Researcher: The target is the tRNA threonylcarbamoyladenosine biosynthesis protein TsaE from Ferrovum: MEGAAQWYLADPEATTEWGMALAPCLEAGLVLTFSGDLGAGKTALIRGILRGLGVTGTIRSPTYALLEIYELSRLYCYHFDFYRINNPESLEDSGFRECFRSDSLCFVEWPEKVFAWLPPADLALTLEPVRTGRLLQVRQASIQGMKCLEPLLATSLPR

The starting nanobody, numbered sequentially along its chain, is: QVQLVESGGGLVQAGGSLRLSCAASGFTFSGNVFGWYRQAPGKQRELVAAIFVSGPTLYADFVEGRFTISRGNAKNTVYLQMNSLSVEDTAVYYCATLRGRRGKHSSLYWGQGTQVTVSS

Backbone model:
Amino acid sequence: MEGAAQWYLADPEATTEWGMALAPCLEAGLVLTFSGDLGAGKTALIRGILRGLGVTGTIRSPTYALLEIYELSRLYCYHFDFYRINNPESLEDSGFRECFRSDSLCFVEWPEKVFAWLPPADLALTLEPVRTGRLLQVRQASIQGMKCLEPLLATSLPR
Amino acid sequence: QVQLVESGGGLVQAGGSLRLSCAASGFTFSGNVFGWYRQAPGKQRELVAAIFVSGPTLYADFVEGRFTISRGNAKNTVYLQMNSLSVEDTAVYYCATLRGRRGKHSSLYWGQGTQVTVSS
Repeated sequence: MEGAAQWYLADPEATTEWGMALAPCLEAGLVLTFSGDLGAGKTALIRGILRGLGVTGTIRSPTYALLEIYELSRLYCYHFDFYRINNPESLEDSGFRECFRSDSLCFVEWPEKVFAWLPPADLALTLEPVRTGRLLQVRQASIQGMKCLEPLLATSLPR
Repeated sequence: QVQLVESGGGLVQAGGSLRLSCAASGFTFSGNVFGWYRQAPGKQRELVAAIFVSGPTLYADFVEGRFTISRGNAKNTVYLQMNSLSVEDTAVYYCATLRGRRGKHSSLYWGQGTQVTVSS
């Protein structure tokens, strides 16, 4: 896939570094989705992004809680994990859709579990095992999402 | 004023080819990411292909290697070469770009669209 927007992440540290490199490019109002099997590195990538945005405390996986919230100076970051959702209609009364606001960043693991209830993603990313590392691919993007990727494509980070 | 003008659409038989052009004016072309999107009747607008400032490209899964996005910086034009067209490719095709920074200073621009109709 010559010229495709993708990166080879050789180890977990590379995944974290990619996330940290993306963080300064993000602005409020974006929705990012992360797909891939268990252990593909989705949570590690999101942790890297959150660290790059300035989160300093413990970053817990929201797999059981469904949602973790991080309050930064002028920004709310919402980290969803829908792995345990088998009946997405059960979420209609939860109010979770109110988190997708113009003043928020939303990071969604397992978006396929609740696809019909999500807004369009600004970046839809996949991680899959390749050799001993991971292949990170962009599957869909808004123009706003694509502009966020430009610095990562121009850097010396592995592709 | 910033303007995007699509051309090259039309009626084509299944298996045929079309080349779409998006001519850009009113801004410096080389600093912008561009995308081609399409909207079929009753469907949401969806990404077809994008080209980044630095050269890399992105294609929707349904493209399956049939389309190629390119840019001619000297002509301020973005192209979409579409080969092996099928009826499912029938849609209005739009080009888009984002000028400036996101937030209150960035602006999203769409062209008027060009109709592609693939007949069996």

Modeller: All structures and binding effects here are computed estimates that experiments would have to confirm.

Researcher: Would G35→E in CDR1 strengthen the binder's grip on the target?

Modeller: No, the predicted grip is far weaker. The binder's G35 only grazes target I143, and with glutamate there is no reliable binding arrangement. A long, charged side chain probably fits poorly beside that hydrophobic residue. The starting design remains the current lead.

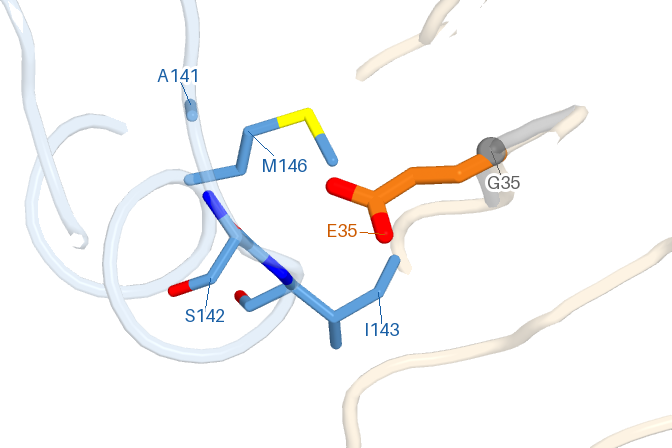
G35→E on the earlier pose, with the old residue gray, the new one orange and target A141, S142, I143 and M146 blue. These views use one predicted model apiece and draw its polar contacts as dashes; the text counts only contacts that most of the models share.

Researcher: Do R102→T and G103→R in CDR3 improve binding, or are they a liability?

Modeller: They improve predicted binding, and both carry forward. Neither old residue holds a steady contact, whereas T102 brushes target K147 and R103 brushes target P24 and E27. Moving the positive charge away from a lysine and toward a glutamate may help, but such light contacts leave that uncertain.

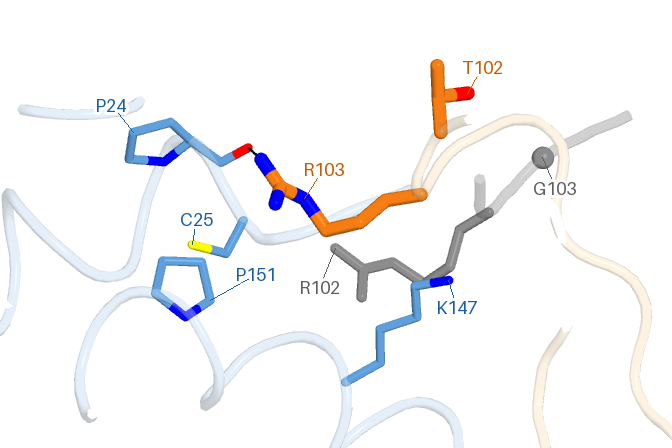
R102→T and G103→R on the new pose, with target P24, C25, K147 and P151.

Researcher: Would one anticipate that the CDR3 mutant T97→P, G100→A, R103→K binds less well than the current lead?

Modeller: Yes, much weaker binding is anticipated, so it is dropped. T97, G100 and R103 lightly touch target I143, K147 and the P24/E27 patch, respectively, while the mutant cannot be placed with confidence. Proline or the loss of glycine could restrict the loop's shape, though no change is isolated.

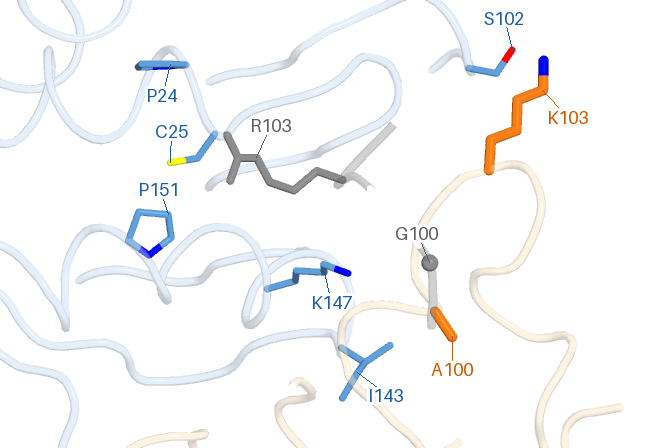
G100→A and R103→K on the earlier pose, with target residues including P24, I143 and K147.

Researcher: Tag F52→L and P56→I in CDR2, with L98→D in CDR3: better, worse or tie?

Modeller: Better in the predictions, making this the current lead. L52 keeps phenylalanine's packing against target M146 and E150 but gives up L149 and L153. I56 rests on target L153, as proline does. D98 trades leucine's packing on target I143 and K147 for a salt bridge to K147, retaining Q144 but sitting near the like-charged E27.

The binder also shifts. Its L58 gains target G3 and its L108 gains Q144, while its V33 leaves I143, its A50 eases off M146, and its Y37 loses a hydrogen bond to the A141 backbone. No single change can take the credit.

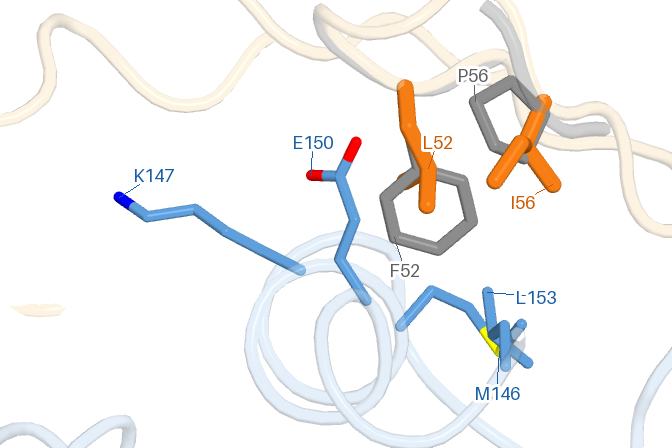
F52→L and P56→I on the new pose, with target M146, K147, E150 and L153.

Researcher: Would A50→R and Y59→F in CDR2, plus T97→M in CDR3, strengthen the grip?

Modeller: No, the modelled grip weakens sharply, and the lead stands. A50 sits lightly against target I143 and M146, T97 grazes I143, and Y59 shares a backbone hydrogen bond with target E2. No dependable complex emerges for the mutant. Arginine or methionine might crowd the hydrophobic patch around target I143.

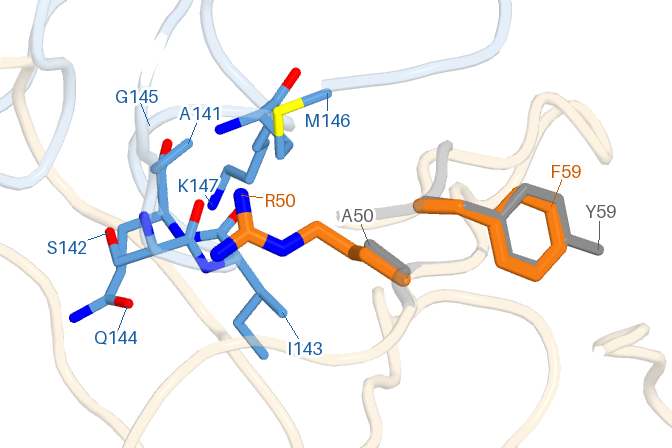
A50→R and Y59→F on the earlier pose, with target A141 through K147.

Researcher: Does V33→G in CDR1 improve binding, or is it a liability?

Modeller: It's a large predicted liability, so valine stays. V33 packs against target K147, and with glycine the binder finds no convincing placement. Valine may supply a needed nonpolar surface for the lysine's carbon chain, and glycine may also loosen the binder's backbone.

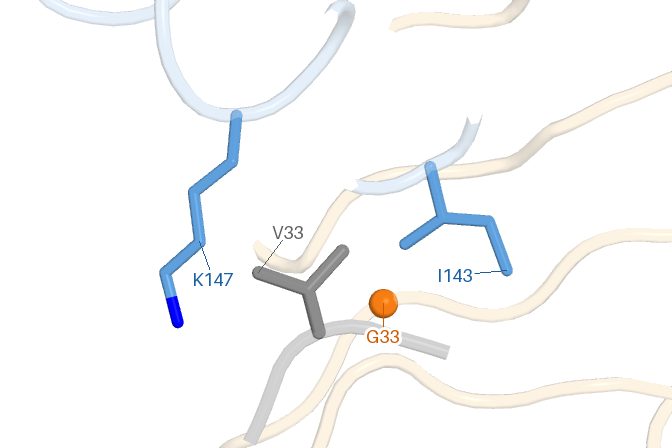
V33→G with target I143 and K147.

Researcher: Would one anticipate weaker binding than the current lead's from L58→W in CDR2?

Modeller: No, one would anticipate far better binding, and W58 carries forward. Leucine lies against target G3, A4 and M146. Tryptophan keeps M146 and trades the others for the target strand at V138, Q140 and A141. Its broad ring plausibly spans the surface between strand and helix better than leucine can.

Elsewhere, binder V33 regains target I143, binder L47 meets A141, and binder D98 adds packing against K147 while escaping the nearby charge of E27.

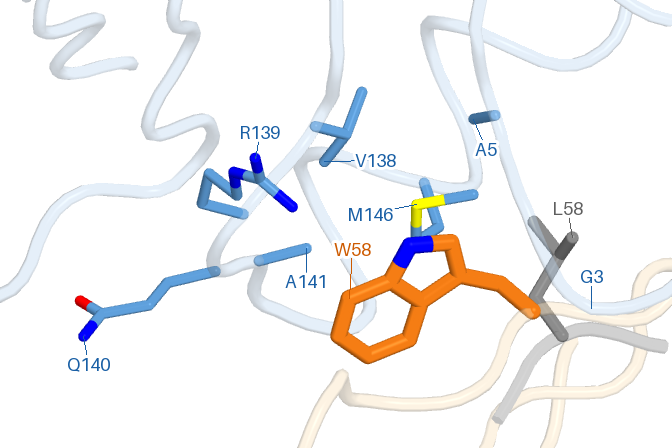
L58→W with target residues including G3, V138, Q140, A141 and M146.

Researcher: How would you tag R103→H in CDR3: better, worse or tie?

Modeller: A predicted tie, so R103 stays. Arginine only skims target E27, and histidine makes no lasting contact. A full positive charge here appears dispensable.

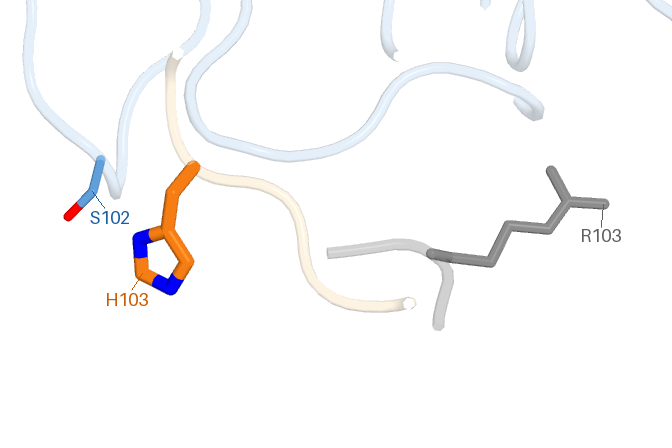
R103→H on the new pose, with target S102.

Researcher: Would T97→A, H105→T and L108→Q in CDR3 tighten the binder's hold?

Modeller: No, computed binding stays roughly where it is, and none is kept. A97 grazes target I143 just as threonine does, while T105 loses histidine's packing on target G29. Q108 gives up leucine's packing on target I143 but stays against Q144 and adds a hydrogen bond to it. Binder A50 and I56 gain target M146 and A154, respectively, so gains and losses may cancel.

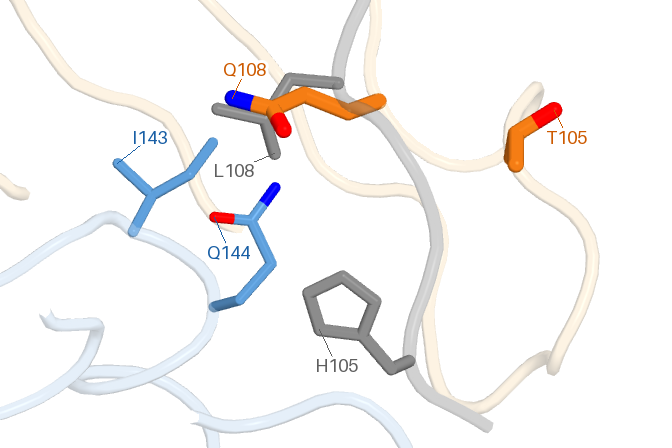
H105→T and L108→Q on the new pose, with target I143 and Q144.

Researcher: Do G35→F, A50→H and L108→F, one in each CDR, help binding or hinder it?

Modeller: They're a severe liability in the predictions and are discarded. G35 just reaches target I143, A50 just reaches M146, and L108 packs against I143 and Q144. The mutant has no trustworthy bound position. Added rings probably overfill this closely fitting region, which would agree with the G35→E result.

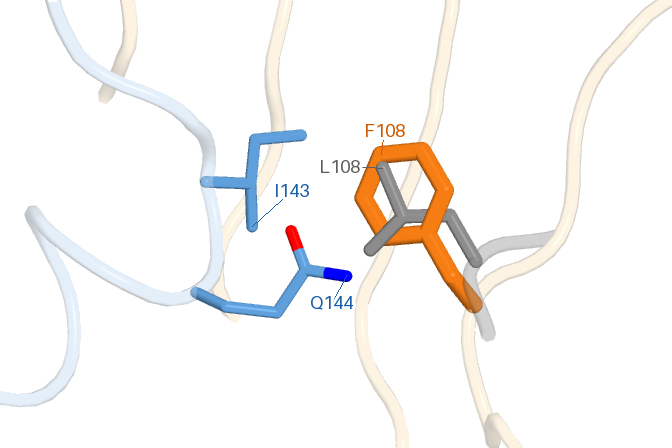
L108→F on the earlier pose, with target I143 and Q144.

Researcher: Would one expect the CDR2 mutant T57→Q to bind less well than the current lead?

Modeller: No, comparable binding is expected, and T57 remains. Either residue makes only glancing contact with target E2 and G3. Binder H105 also loses its packing on target G29, without apparent cost.

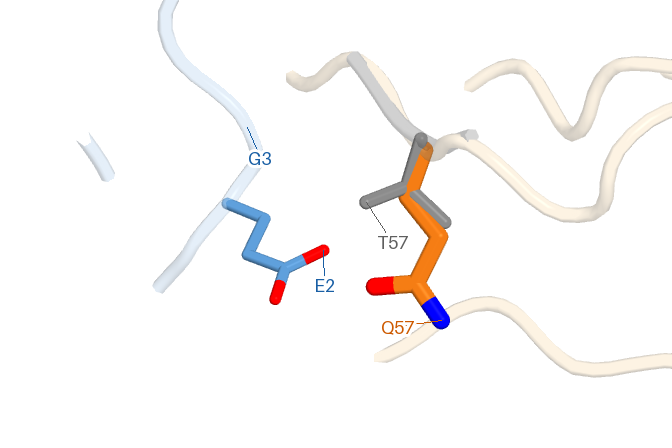
T57→Q with target E2 and G3.

Researcher: Better, worse or tie for H105→S with L108→V in CDR3?

Modeller: A computed tie, leaving the lead unchanged. S105 exchanges histidine's packing on target G29 for a faint touch on target S102. The shorter V108 keeps target Q144 but loses I143. Binder L47 and D98 pick up I143, perhaps compensating, although D98 stops packing against target K147.

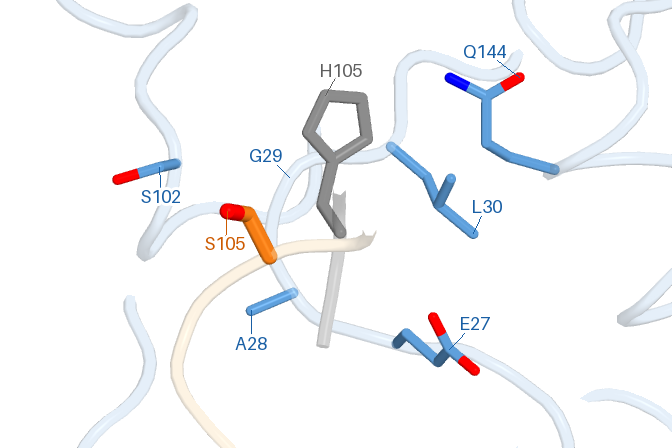
H105→S with target E27 through L30, S102 and Q144.

Researcher: Would T57→Q and W58→I in CDR2, with H105→F in CDR3, strengthen the grip?

Modeller: No, they greatly weaken the predicted grip and are set aside. I58 holds target M146 but loses tryptophan's contacts with V138, Q140 and A141. Q57 drifts off target E2 and G3, and F105 merely brushes G29. Binder D61 loses its salt bridge to target R139, and binder L47 and D98 lose packing on A141 and K147. Since T57→Q alone is neutral and other replacements of H105 appear in ties, losing tryptophan is the likeliest cause, though it isn't isolated.

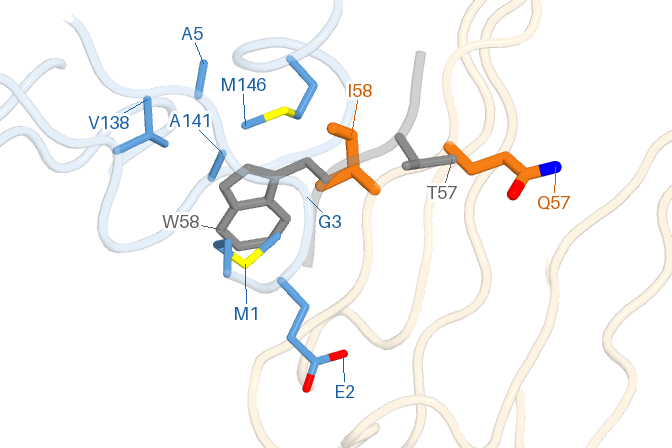
W58→I and T57→Q with target residues including E2, G3, V138, A141 and M146.

Researcher: Do D98→S, G100→N and R101→S in CDR3 improve binding, or are they a liability?

Modeller: Neither; they're predicted to be neutral and aren't adopted. Target K147 loses its salt bridge and packing with D98 and its hydrogen bond to the G100 backbone. S98 only grazes target I143 and K147, and N100 has no stable partner. S101, unlike arginine, brushes target E27 and K147. New hydrogen bonds from binder S106 to target E27 may offset the losses.

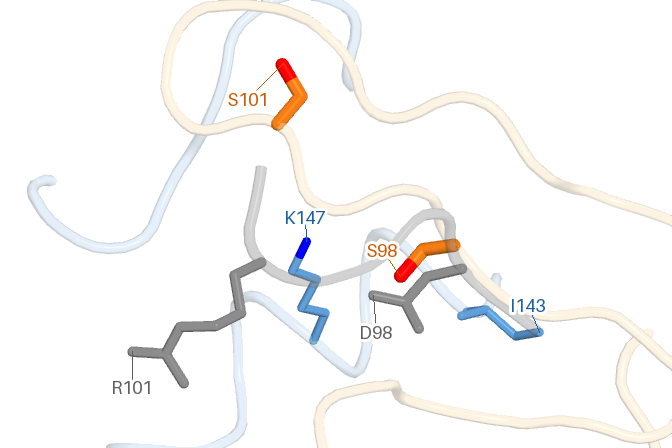
D98→S and R101→S with target I143 and K147.

Researcher: Would one anticipate weaker binding from V53→E and W58→V in CDR2, plus K104→H in CDR3?

Modeller: Yes, far weaker binding is anticipated, so the lead holds. Target E150 loses its hydrogen bonds to the binder's V53 backbone and to S54, perhaps because the new glutamate repels it. V58 retains target V138, Q140 and M146 but not A141, and binder L47 leaves target S142.

H104 gains a light touch on target E27, binder V33 and A50 gain M146, and binder I56 gains A5, apparently without making up the difference. Either CDR2 change could be costly.

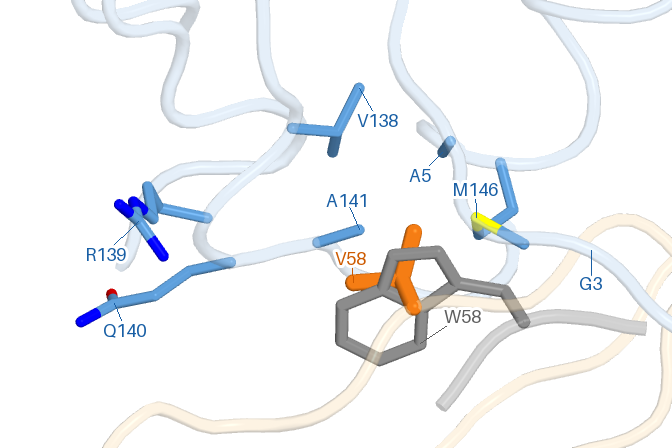
W58→V with target residues including A5, V138, Q140, A141 and M146.

Researcher: Tag L52→T and T57→I in CDR2, with T102→N in CDR3: better, worse or tie?

Modeller: Worse by a wide predicted margin, and none is retained. T52 stays against target E150 and adds a hydrogen bond, but loses leucine's packing on M146. I57 skims target A4 instead of E2 and G3, and N102 loses a faint contact with target K147. Less hydrophobic cover for M146 may matter, but these contacts don't fully explain so large a drop.

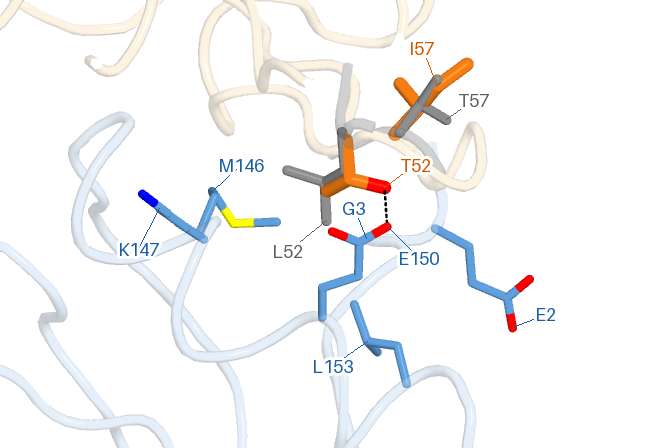
L52→T and T57→I with target residues including E2, G3, M146 and E150.

Researcher: Would W58→F in CDR2 with H105→S in CDR3 strengthen the grip?

Modeller: No, the modelled grip weakens, so the lead stays. F58 preserves packing on target V138, A141 and M146 but misses Q140. S105 only brushes target A28 and G29, where histidine packs on G29, and binder D98 loses packing on target K147. Because H105→S also appears in a tie, the smaller ring at 58 is the more likely cause.

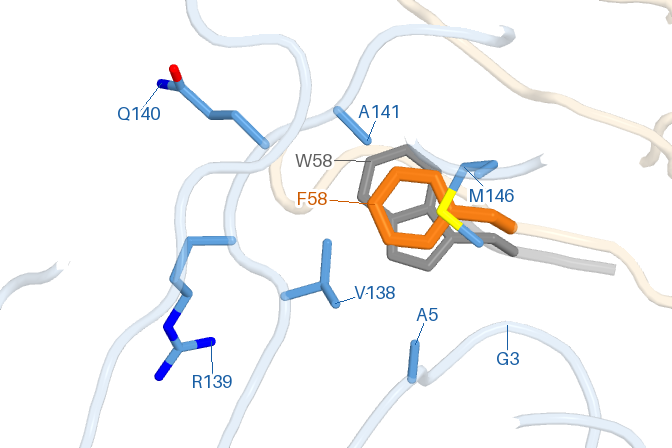
W58→F with target residues including V138, Q140, A141 and M146.

Researcher: Which design comes out best overall?

Modeller: The one carrying F52→L, P56→I, L58→W, L98→D, R102→T and G103→R. It has a confidently modelled interface and is predicted to bind far better than the start.

Its sequence is: QVQLVESGGGLVQAGGSLRLSCAASGFTFSGNVFGWYRQAPGKQRELVAAILVSGITWYADFVEGRFTISRGNAKNTVYLQMNSLSVEDTAVYYCATDRGRTRKHSSLYWGQGTQVTVSS

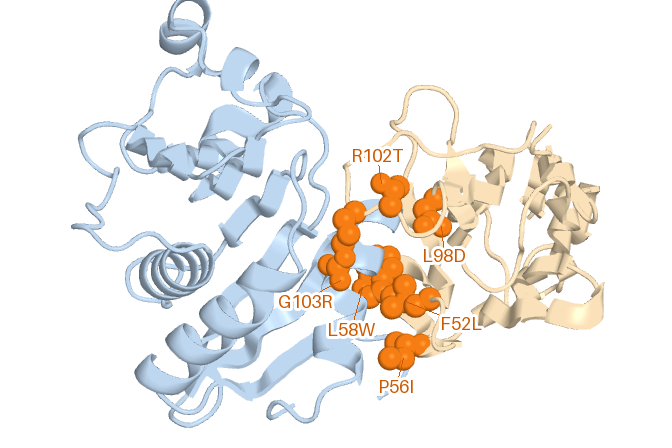
The final complex, with the target pale blue, the binder pale orange and side chains that differ from the start as orange spheres.

Researcher: What does this target want from a binder?

Modeller: The predictions most clearly favor a broad aromatic side chain at binder position 58, with tryptophan covering target V138, Q140, A141 and M146. Beside it, binder L47 packs on target A141 and S142, and binder D61 pairs with R139.

Along the target's helical surface, they favor nonpolar binder residues: V33 against I143 and K147, L52 against M146 and E150, and I56 against L153, though only V33 is examined alone. They also favor keeping the hydrogen bonds from binder V53 and S54 to target E150. Binder D98 suits target K147, but its salt bridge appears replaceable, and binder positions 57, 103, 105 and 108 tolerate some variety.

The predictions argue against stripping the side chain from binder position 33, shrinking W58 or putting glutamate at 35. On the less direct evidence of combined changes, they favor keeping binder positions 35 and 50 small and avoiding negative charge next to target E150.